The target is a thioesterase domain-containing protein from Filobasidiaceae.

Target sequence: MSANASSNPRPSHSSTDEDSPYTLSLAHHRRSTTVSPIYGFLLRSLIPQHSTTRGTSISHLTLAPEHLNSAGSIHGSVSATIVDWASGNALATMGSGSGASVDMHVTFLNKAKLGEVVEVRGIVDKLGRRMAFTRVEVKRVSDGELVVTAIHTKIVG

Starting minibinder sequence: SKEMAKLKKLFYAQMKKKGYKTKLQQQAGKEIMEDFEDAAKDPKLEGEALQLLDKIIKDDKLFKKAFKLMMEAIEKDQQ

Folding the sequences together gives this model.
């Protein structure tokens, strides 16, 4: 029987905490930012949150110069990269591999500037036998305004 | 839905037109349609599912990609 160590941190030789959604999110973040240069460069400083649950990945990113376009706001390509990463991270919280993208639709709603913290929420709406239907929301932490919404459909295997 | 039934008919017609006849191709087509049909049962996903399925039917490159990915997943599962 797996021990519930997530609420009471203590030394343990049990493997039960490695399977929590948060632990799976951390592992995916570590691996993805290690093996992928674009994720490493843009998302190394992203911090997965303990509020992550199965199928819902929650992370924070503080915007730095590498994230900004010439107007000083989050670059659209960075937003799309976050969307791609967040879907994979959300799937990882369910024990799923990242699979391959079939379709991604990104809607850009608001600016986010240097030093602002954005909350990245990846949500698996449906994990079918092979297809995953996901969405991503990126909000400014300061006022809760949506920066980006997206839908992202994948085949996972 | 009536829309999903229409797209399902078109999807299988496209498989026939393209000569997707192997057991693996037939299984992949069945699984693609089952996942779309299942997603469409959720009112929040129905529009997205219909739109993407229509796009897959109409774009030869996307059709081929969806089948390639699905067949790879099926083969991996059968090892």

All structures and binding effects described here, however plausible, are computed rather than measured.

## Design 1: L45F, L52A and D77E

The starting binder serves as the first reference. In its helix 3, L45 lies against the target's D125, K126 and F133, and L52 against D103 and T153, while D77 in helix 4 forms a salt bridge with the target's R130. Probably, L45F, L52A and D77E together leave the binder holding the target far less tightly. The model cannot place this design reliably, and the loss cannot be assigned to any one replacement.

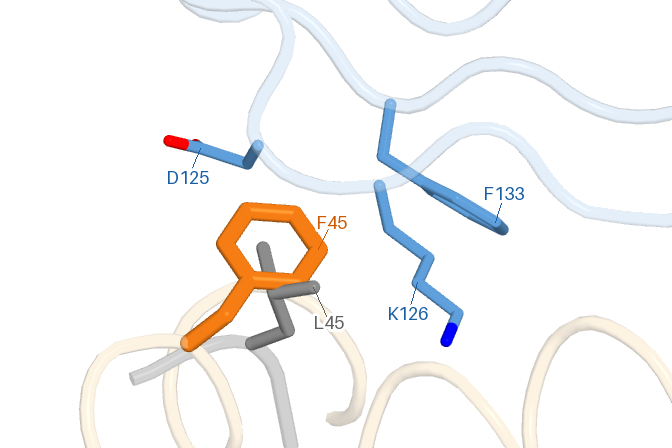
L45F beside the target's D125, K126 and F133, with the old side chain gray, the new one orange and target residues blue. Here and below, any dashes link polar atoms that lie close in one sampled model; the text follows the consensus of the predictions, so the two can differ.

## Design 2: A66G

A66, in helix 4, only grazes the target's I155. What A66G produces in the prediction is weaker binding. Glycine keeps the same marginal contact, so the interface offers little explanation, although its backbone flexibility may destabilize the helix.

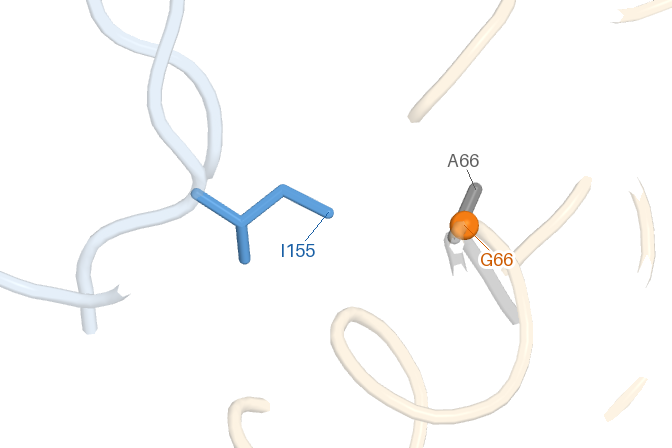
A66G near the target's I155.

## Design 3: L45D

L45D puts an acid in place of the leucine that rests on the target's D125, K126 and F133. The replacement is predicted to weaken binding severely. The aspartate loses K126 and F133 and sits close to the like-charged D125. Repulsion and lost hydrophobic contact probably outweigh new contacts between the binder's A39 and L62 and the target's K126 and V102, respectively.

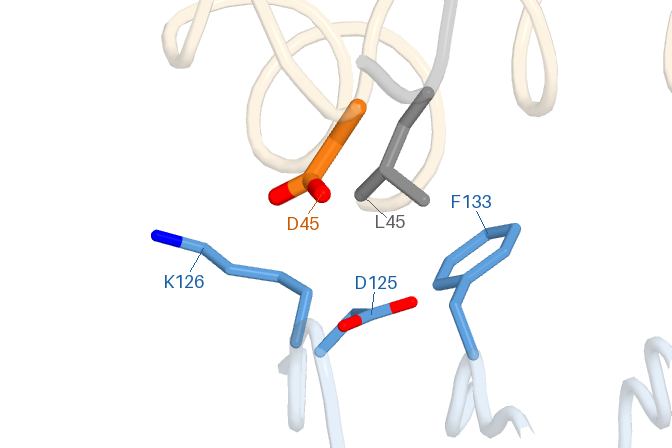
L45D with the target's D125, K126 and F133.

## Design 4: L69N

L69, in helix 4, covers the target's A100 and I155. Probably, L69N leaves the binder gripping the target less tightly. Asparagine still reaches both residues, which suggests that the difference is chemical: a polar amide is a poorer partner than leucine for these nonpolar side chains.

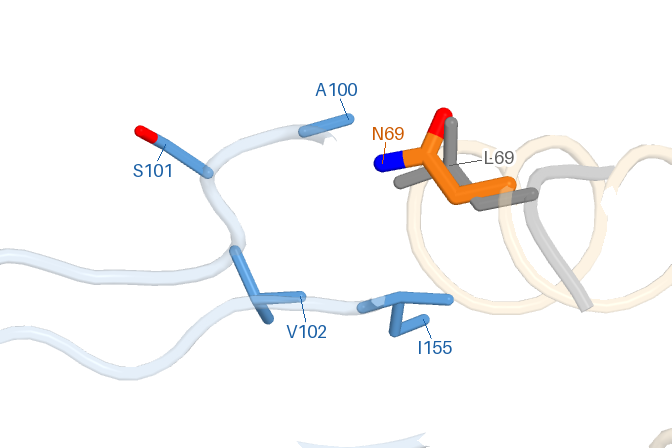
L69N among the target's A100, S101, V102 and I155.

## Design 5: F36E, M70F and I74V

F36, in helix 2, contacts the target's M131 and F133, while M70 and I74 in helix 4 lie along its R130. What F36E, M70F and I74V are expected to produce is much weaker binding. No dependable complex emerges. A charge against the hydrophobic M131 and F133 is a plausible cause, but its effect is not isolated.

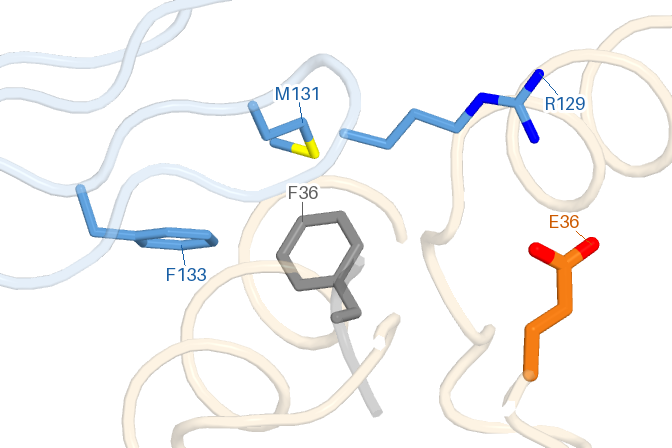
F36E, laid onto the earlier design's pose, with the target's R129, M131 and F133.

## Design 6: D35Y

D35, in helix 2, nestles against the target's G128, R129 and M131 and hydrogen-bonds to the backbone of R129, R130 and M131. D35Y sharply weakens predicted binding, and the binder's position becomes uncertain. A small carboxylate is well suited to accepting hydrogen bonds from the backbone amides of a loop, an arrangement that a bulky ring is unlikely to reproduce.

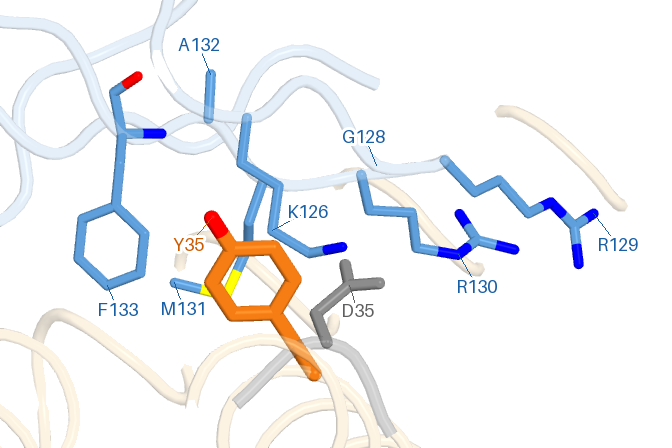
D35Y beside the target's K126 and residues G128 to F133.

## Design 7: F36Y, E48V and M70D

The binder's F36 touches the target's M131 and F133, and its M70 touches R130. E48, in helix 3, lies against the target's I151 and hydrogen-bonds to T153. Probably, F36Y, E48V and M70D leave the binder far less tightly bound. The model settles on no clear arrangement. Valine cannot make a side-chain hydrogen bond, but either of the other replacements could also be responsible.

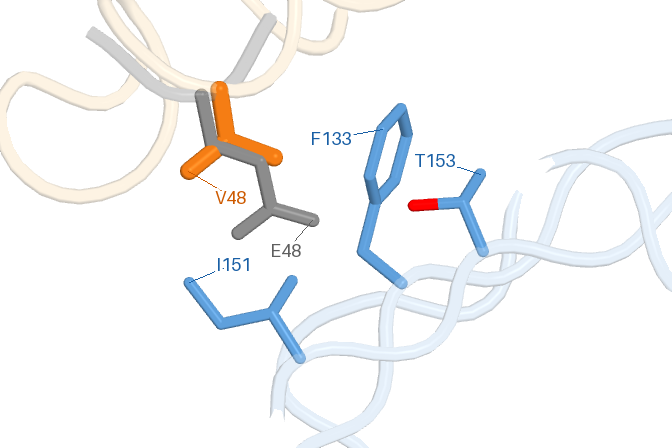
E48V with the target's F133, I151 and T153.

## Design 8: E48W, K61A and F67M

E48 is the binder's link to the target's I151 and T153, whereas K61 and F67 in helix 4 have no lasting contact with the target. What E48W, K61A and F67M produce in the model is tighter binding. W48 retains I151 and the hydrogen bond to T153, and also spreads over F133, T134 and R135. Its broad ring is the likeliest source of the gain, although A61 and M67, still out of contact, could act through the fold. All three replacements pass into the new reference.

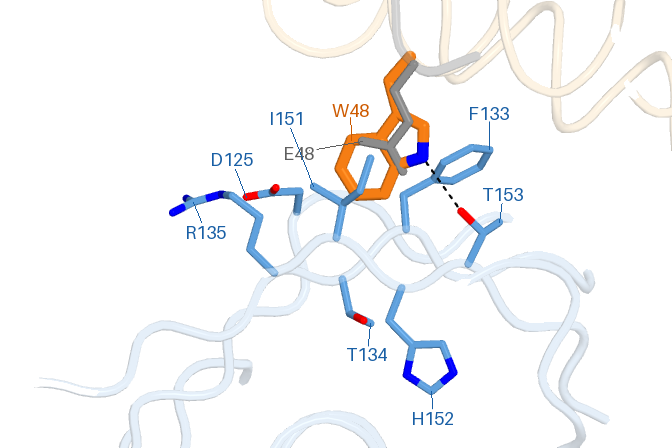
E48W among the target's D125, F133 to R135 and I151 to T153.

## Design 9: F36L

F36L trades an aromatic side chain for a smaller aliphatic one where the binder meets the target's M131 and F133. The replacement improves computed binding. Leucine touches the same residues, so the contacts do not explain the gain; it may simply fit the space more comfortably while remaining hydrophobic. This design becomes the reference.

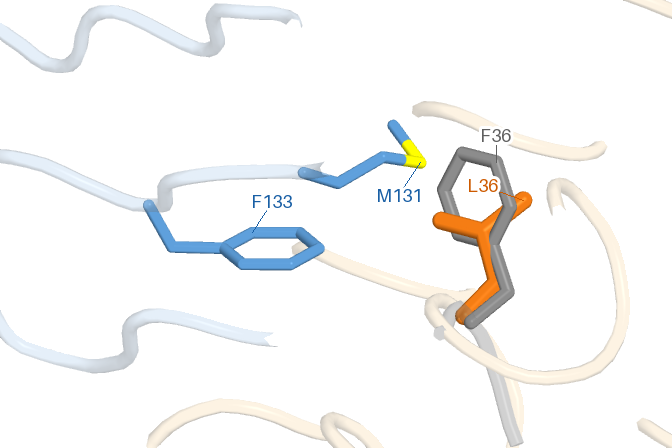
F36L against the target's M131 and F133.

## Design 10: D35T, D38N and M70A

In the reference, D35 holds the target's backbone from R129 to M131, its helix 2 neighbor D38 forms a salt bridge with the target's K126, and M70 touches the target's R130 and I155. Probably, D35T, D38N and M70A leave the binder with a much weaker hold. No trustworthy placement is found. Two charges and most of a hydrophobic side chain disappear at once, so their shares of the loss are unknown.

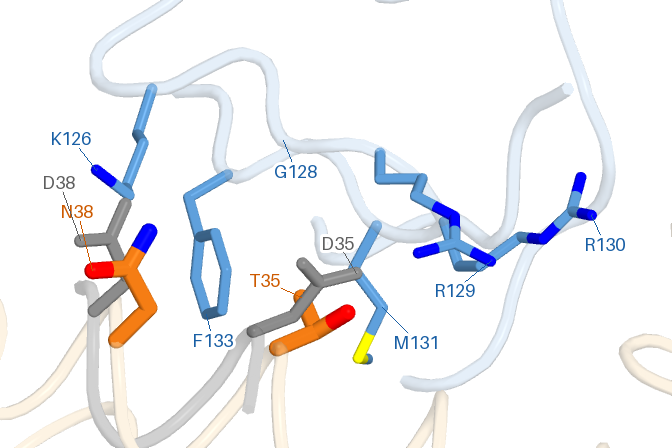
D35T and D38N with the target's K126, G128 to M131 and F133.

## Design 11: E31R, L69F and D77W

E31, in helix 2, forms salt bridges with the target's R129 and R130. The binder's D77 also pairs with R130, and its L69 covers A100 and I155. What E31R, L69F and D77W produce is a steep fall in predicted binding. R31 brings a positive charge close to R129, W77 touches R130 without a salt bridge, and the binder's D35 no longer rests against R129. Since F69 keeps the leucine's partners, the lost charge pairing is the more likely cause, though this is not tested separately.

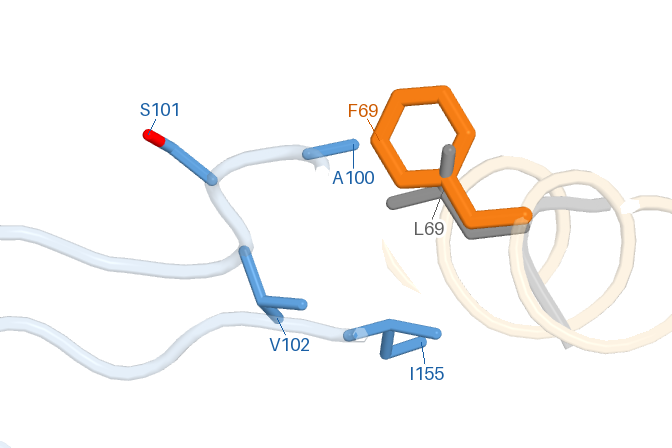
L69F among the target's A100, S101, V102 and I155.

## Design 12: M70Y

The binder's M70 lies between the target's R130 and I155. M70Y is predicted to improve binding. Tyrosine keeps both partners and adds M131, while the binder's L36 loses the target's F133 and its L52 loses D103. The ring probably fills this site more completely, with a flat face that suits both arginine and hydrophobic neighbors. Y70 is carried into the new reference.

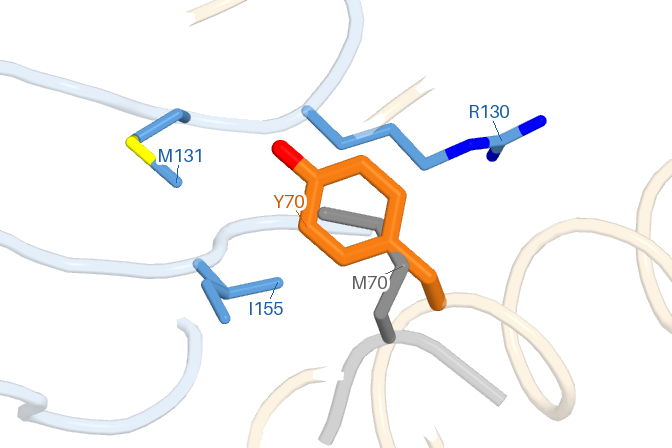
M70Y with the target's R130, M131 and I155.

## Design 13: E34D

E34, in helix 2, makes no persistent contact with the target. Probably, E34D leaves the binder attached about as tightly as before. The shorter acid likewise stays out of the interface, and a new contact between the binder's L52 and the target's M131 brings no evident benefit. The reference keeps E34.

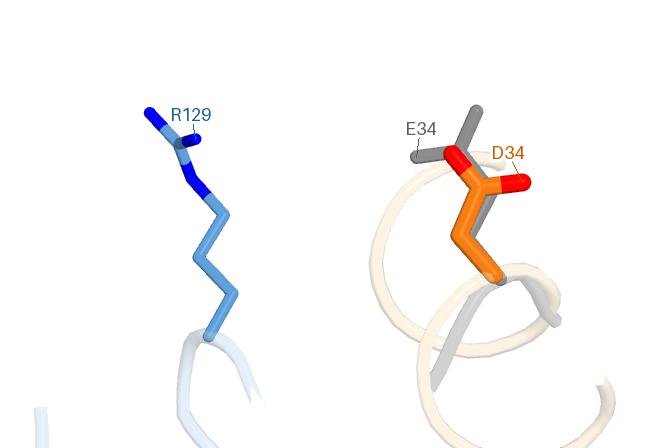
E34D near the target's R129.

## Design 14: L69S

L69S places a small polar residue where leucine spans the target's A100 and I155. What it produces, by computation, is weaker binding. Serine reaches only I155, and the binder's A73 loses its contact with the target's G157, although L52 gains M131. Taken with L69N, this suggests that the site prefers a hydrophobic side chain.

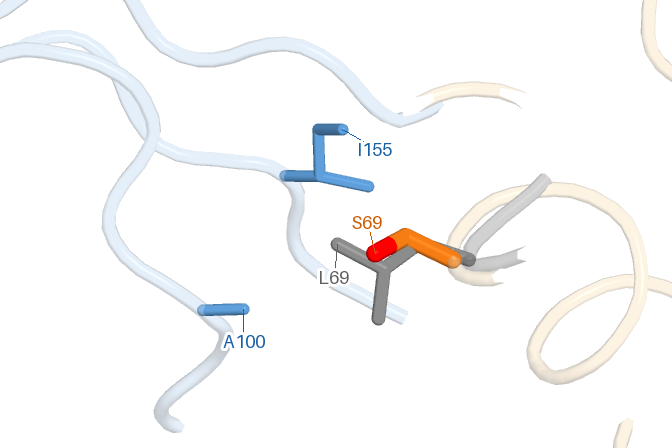
L69S with the target's A100 and I155.

## Design 15: W48R, Y70M and M71E

W48 covers the target's F133 to R135 and I151 and hydrogen-bonds to T153. Y70 touches the target's R130, M131 and I155, and M71 makes no stable contact. Together, W48R, Y70M and M71E weaken modelled binding. R48 keeps F133, I151 and the T153 bond, adds a salt bridge with D125 and hydrogen-bonds to the backbone of T134 and H152, but loses R135. M70 gives up M131, and E71 stays out of contact. Because Y70M undoes an earlier gain, the result does not show that arginine itself is unfavorable.

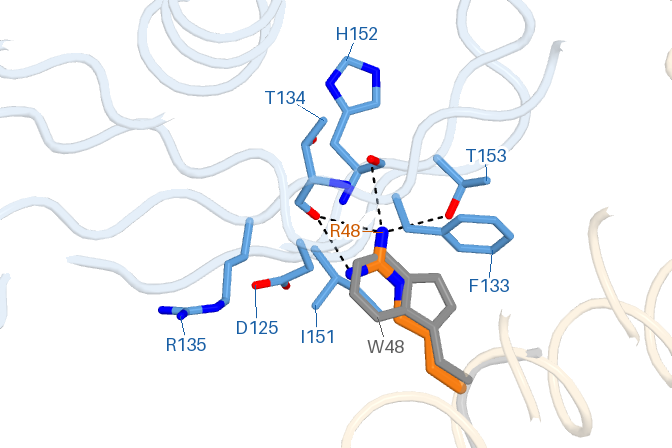
W48R among the target's D125, F133 to R135 and I151 to T153.

## Design 16: D38H

The binder's D38 pairs with the target's K126. Probably, D38H leaves the binder less firmly bound. Histidine only brushes the lysine and has no negative charge to offer it, so the missing salt bridge is the natural explanation.

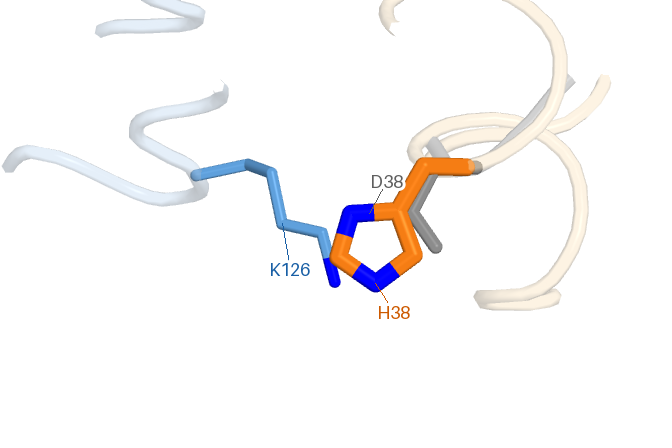
D38H beside the target's K126.

## Design 17: E31Y

E31 leans on the target's R129 and forms salt bridges with it and R130. What E31Y is expected to produce is weaker binding. Tyrosine still touches R129, but the salt bridges are gone, and the binder's A73 loses the target's G157. The binder's E34 now pairs with R129, apparently without making up the loss, which suggests that the charge matters at position 31 itself.

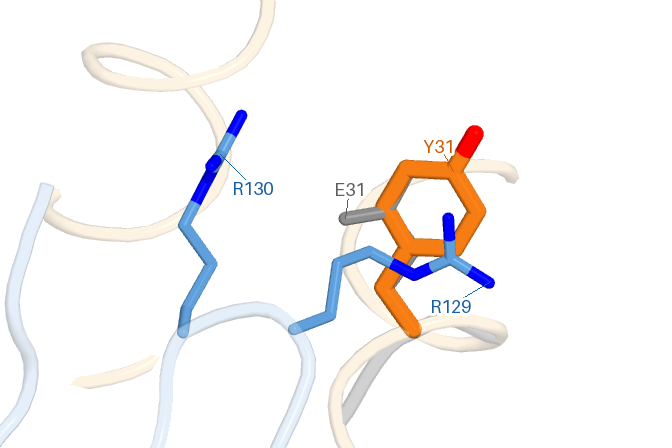
E31Y with the target's R129 and R130.

## Design 18: T22S, D35E and Y70M

T22 lies in a binder loop with no regular target contact. D35 hydrogen-bonds to the target's backbone from R129 to M131, and Y70 meets its R130, M131 and I155. T22S, D35E and Y70M weaken predicted binding. S22 remains out of contact, E35 bonds to R130 and M131 but not R129, and M70 loses M131. The longer acid may fit the loop less well, but the loss of Y70 could account for the result alone.

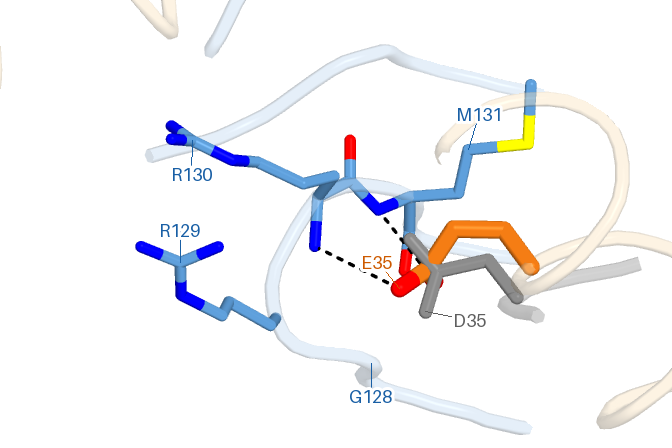
D35E against the target's G128, R129, R130 and M131.

## Design 19: E34A

E34A removes the charge from a binder residue that has no steady partner on the target. Probably, it leaves the binder holding the target about as tightly. Alanine also stays clear of the interface, and L52 again picks up the target's M131. Neither the length nor the charge of this side chain appears to matter much, and the reference is unchanged.

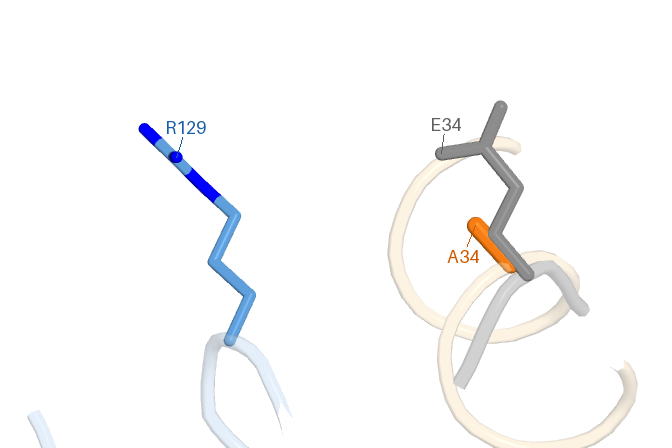
E34A near the target's R129.

## What the predictions favor

The best design overall is design 12, which carries F36L, E48W, K61A, F67M and M70Y. It is predicted to bind far better than the starting binder, and its interface is modelled with confidence.

Final sequence: SKEMAKLKKLFYAQMKKKGYKTKLQQQAGKEIMEDLEDAAKDPKLEGWALQLLDKIIKDDALFKKAMKLYMEAIEKDQQ

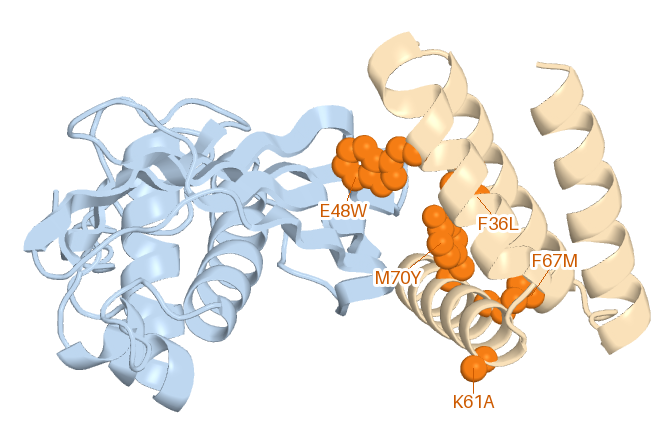
The final complex, with the target pale blue, the binder pale orange and side chains that differ from the start shown as orange spheres.

Around the target's basic loop, the predictions favor acidic binder residues. D35 holds the backbone from R129 to M131, E31 pairs with R129 and R130, and D38 pairs with nearby K126; each single replacement of these lowers predicted binding. D77 adds a salt bridge to R130, though it is never changed alone. Elsewhere, the binder's K55 pairs with the target's D103 and its K65 hydrogen-bonds to the backbone of S101, both untested.

Over the target's strands, the predictions favor hydrophobic side chains matched to the available space. Leucine suits position 36 against M131, position 45 beside D125 and K126, and position 69 over A100 and I155, with the binder's A39 and L52 touching F133 and T153. Larger rings are favored at two sites: Y70 among R130, M131 and I155, and W48 across F133 to R135 and I151, although the tryptophan's contribution is not isolated.

The predictions argue against a bulky ring at binder position 35, an acid at 45, a polar residue at 69, glycine at 66 and loss of the negative charge at 31 or 38. Position 34, by contrast, accepts either replacement tried with little predicted effect.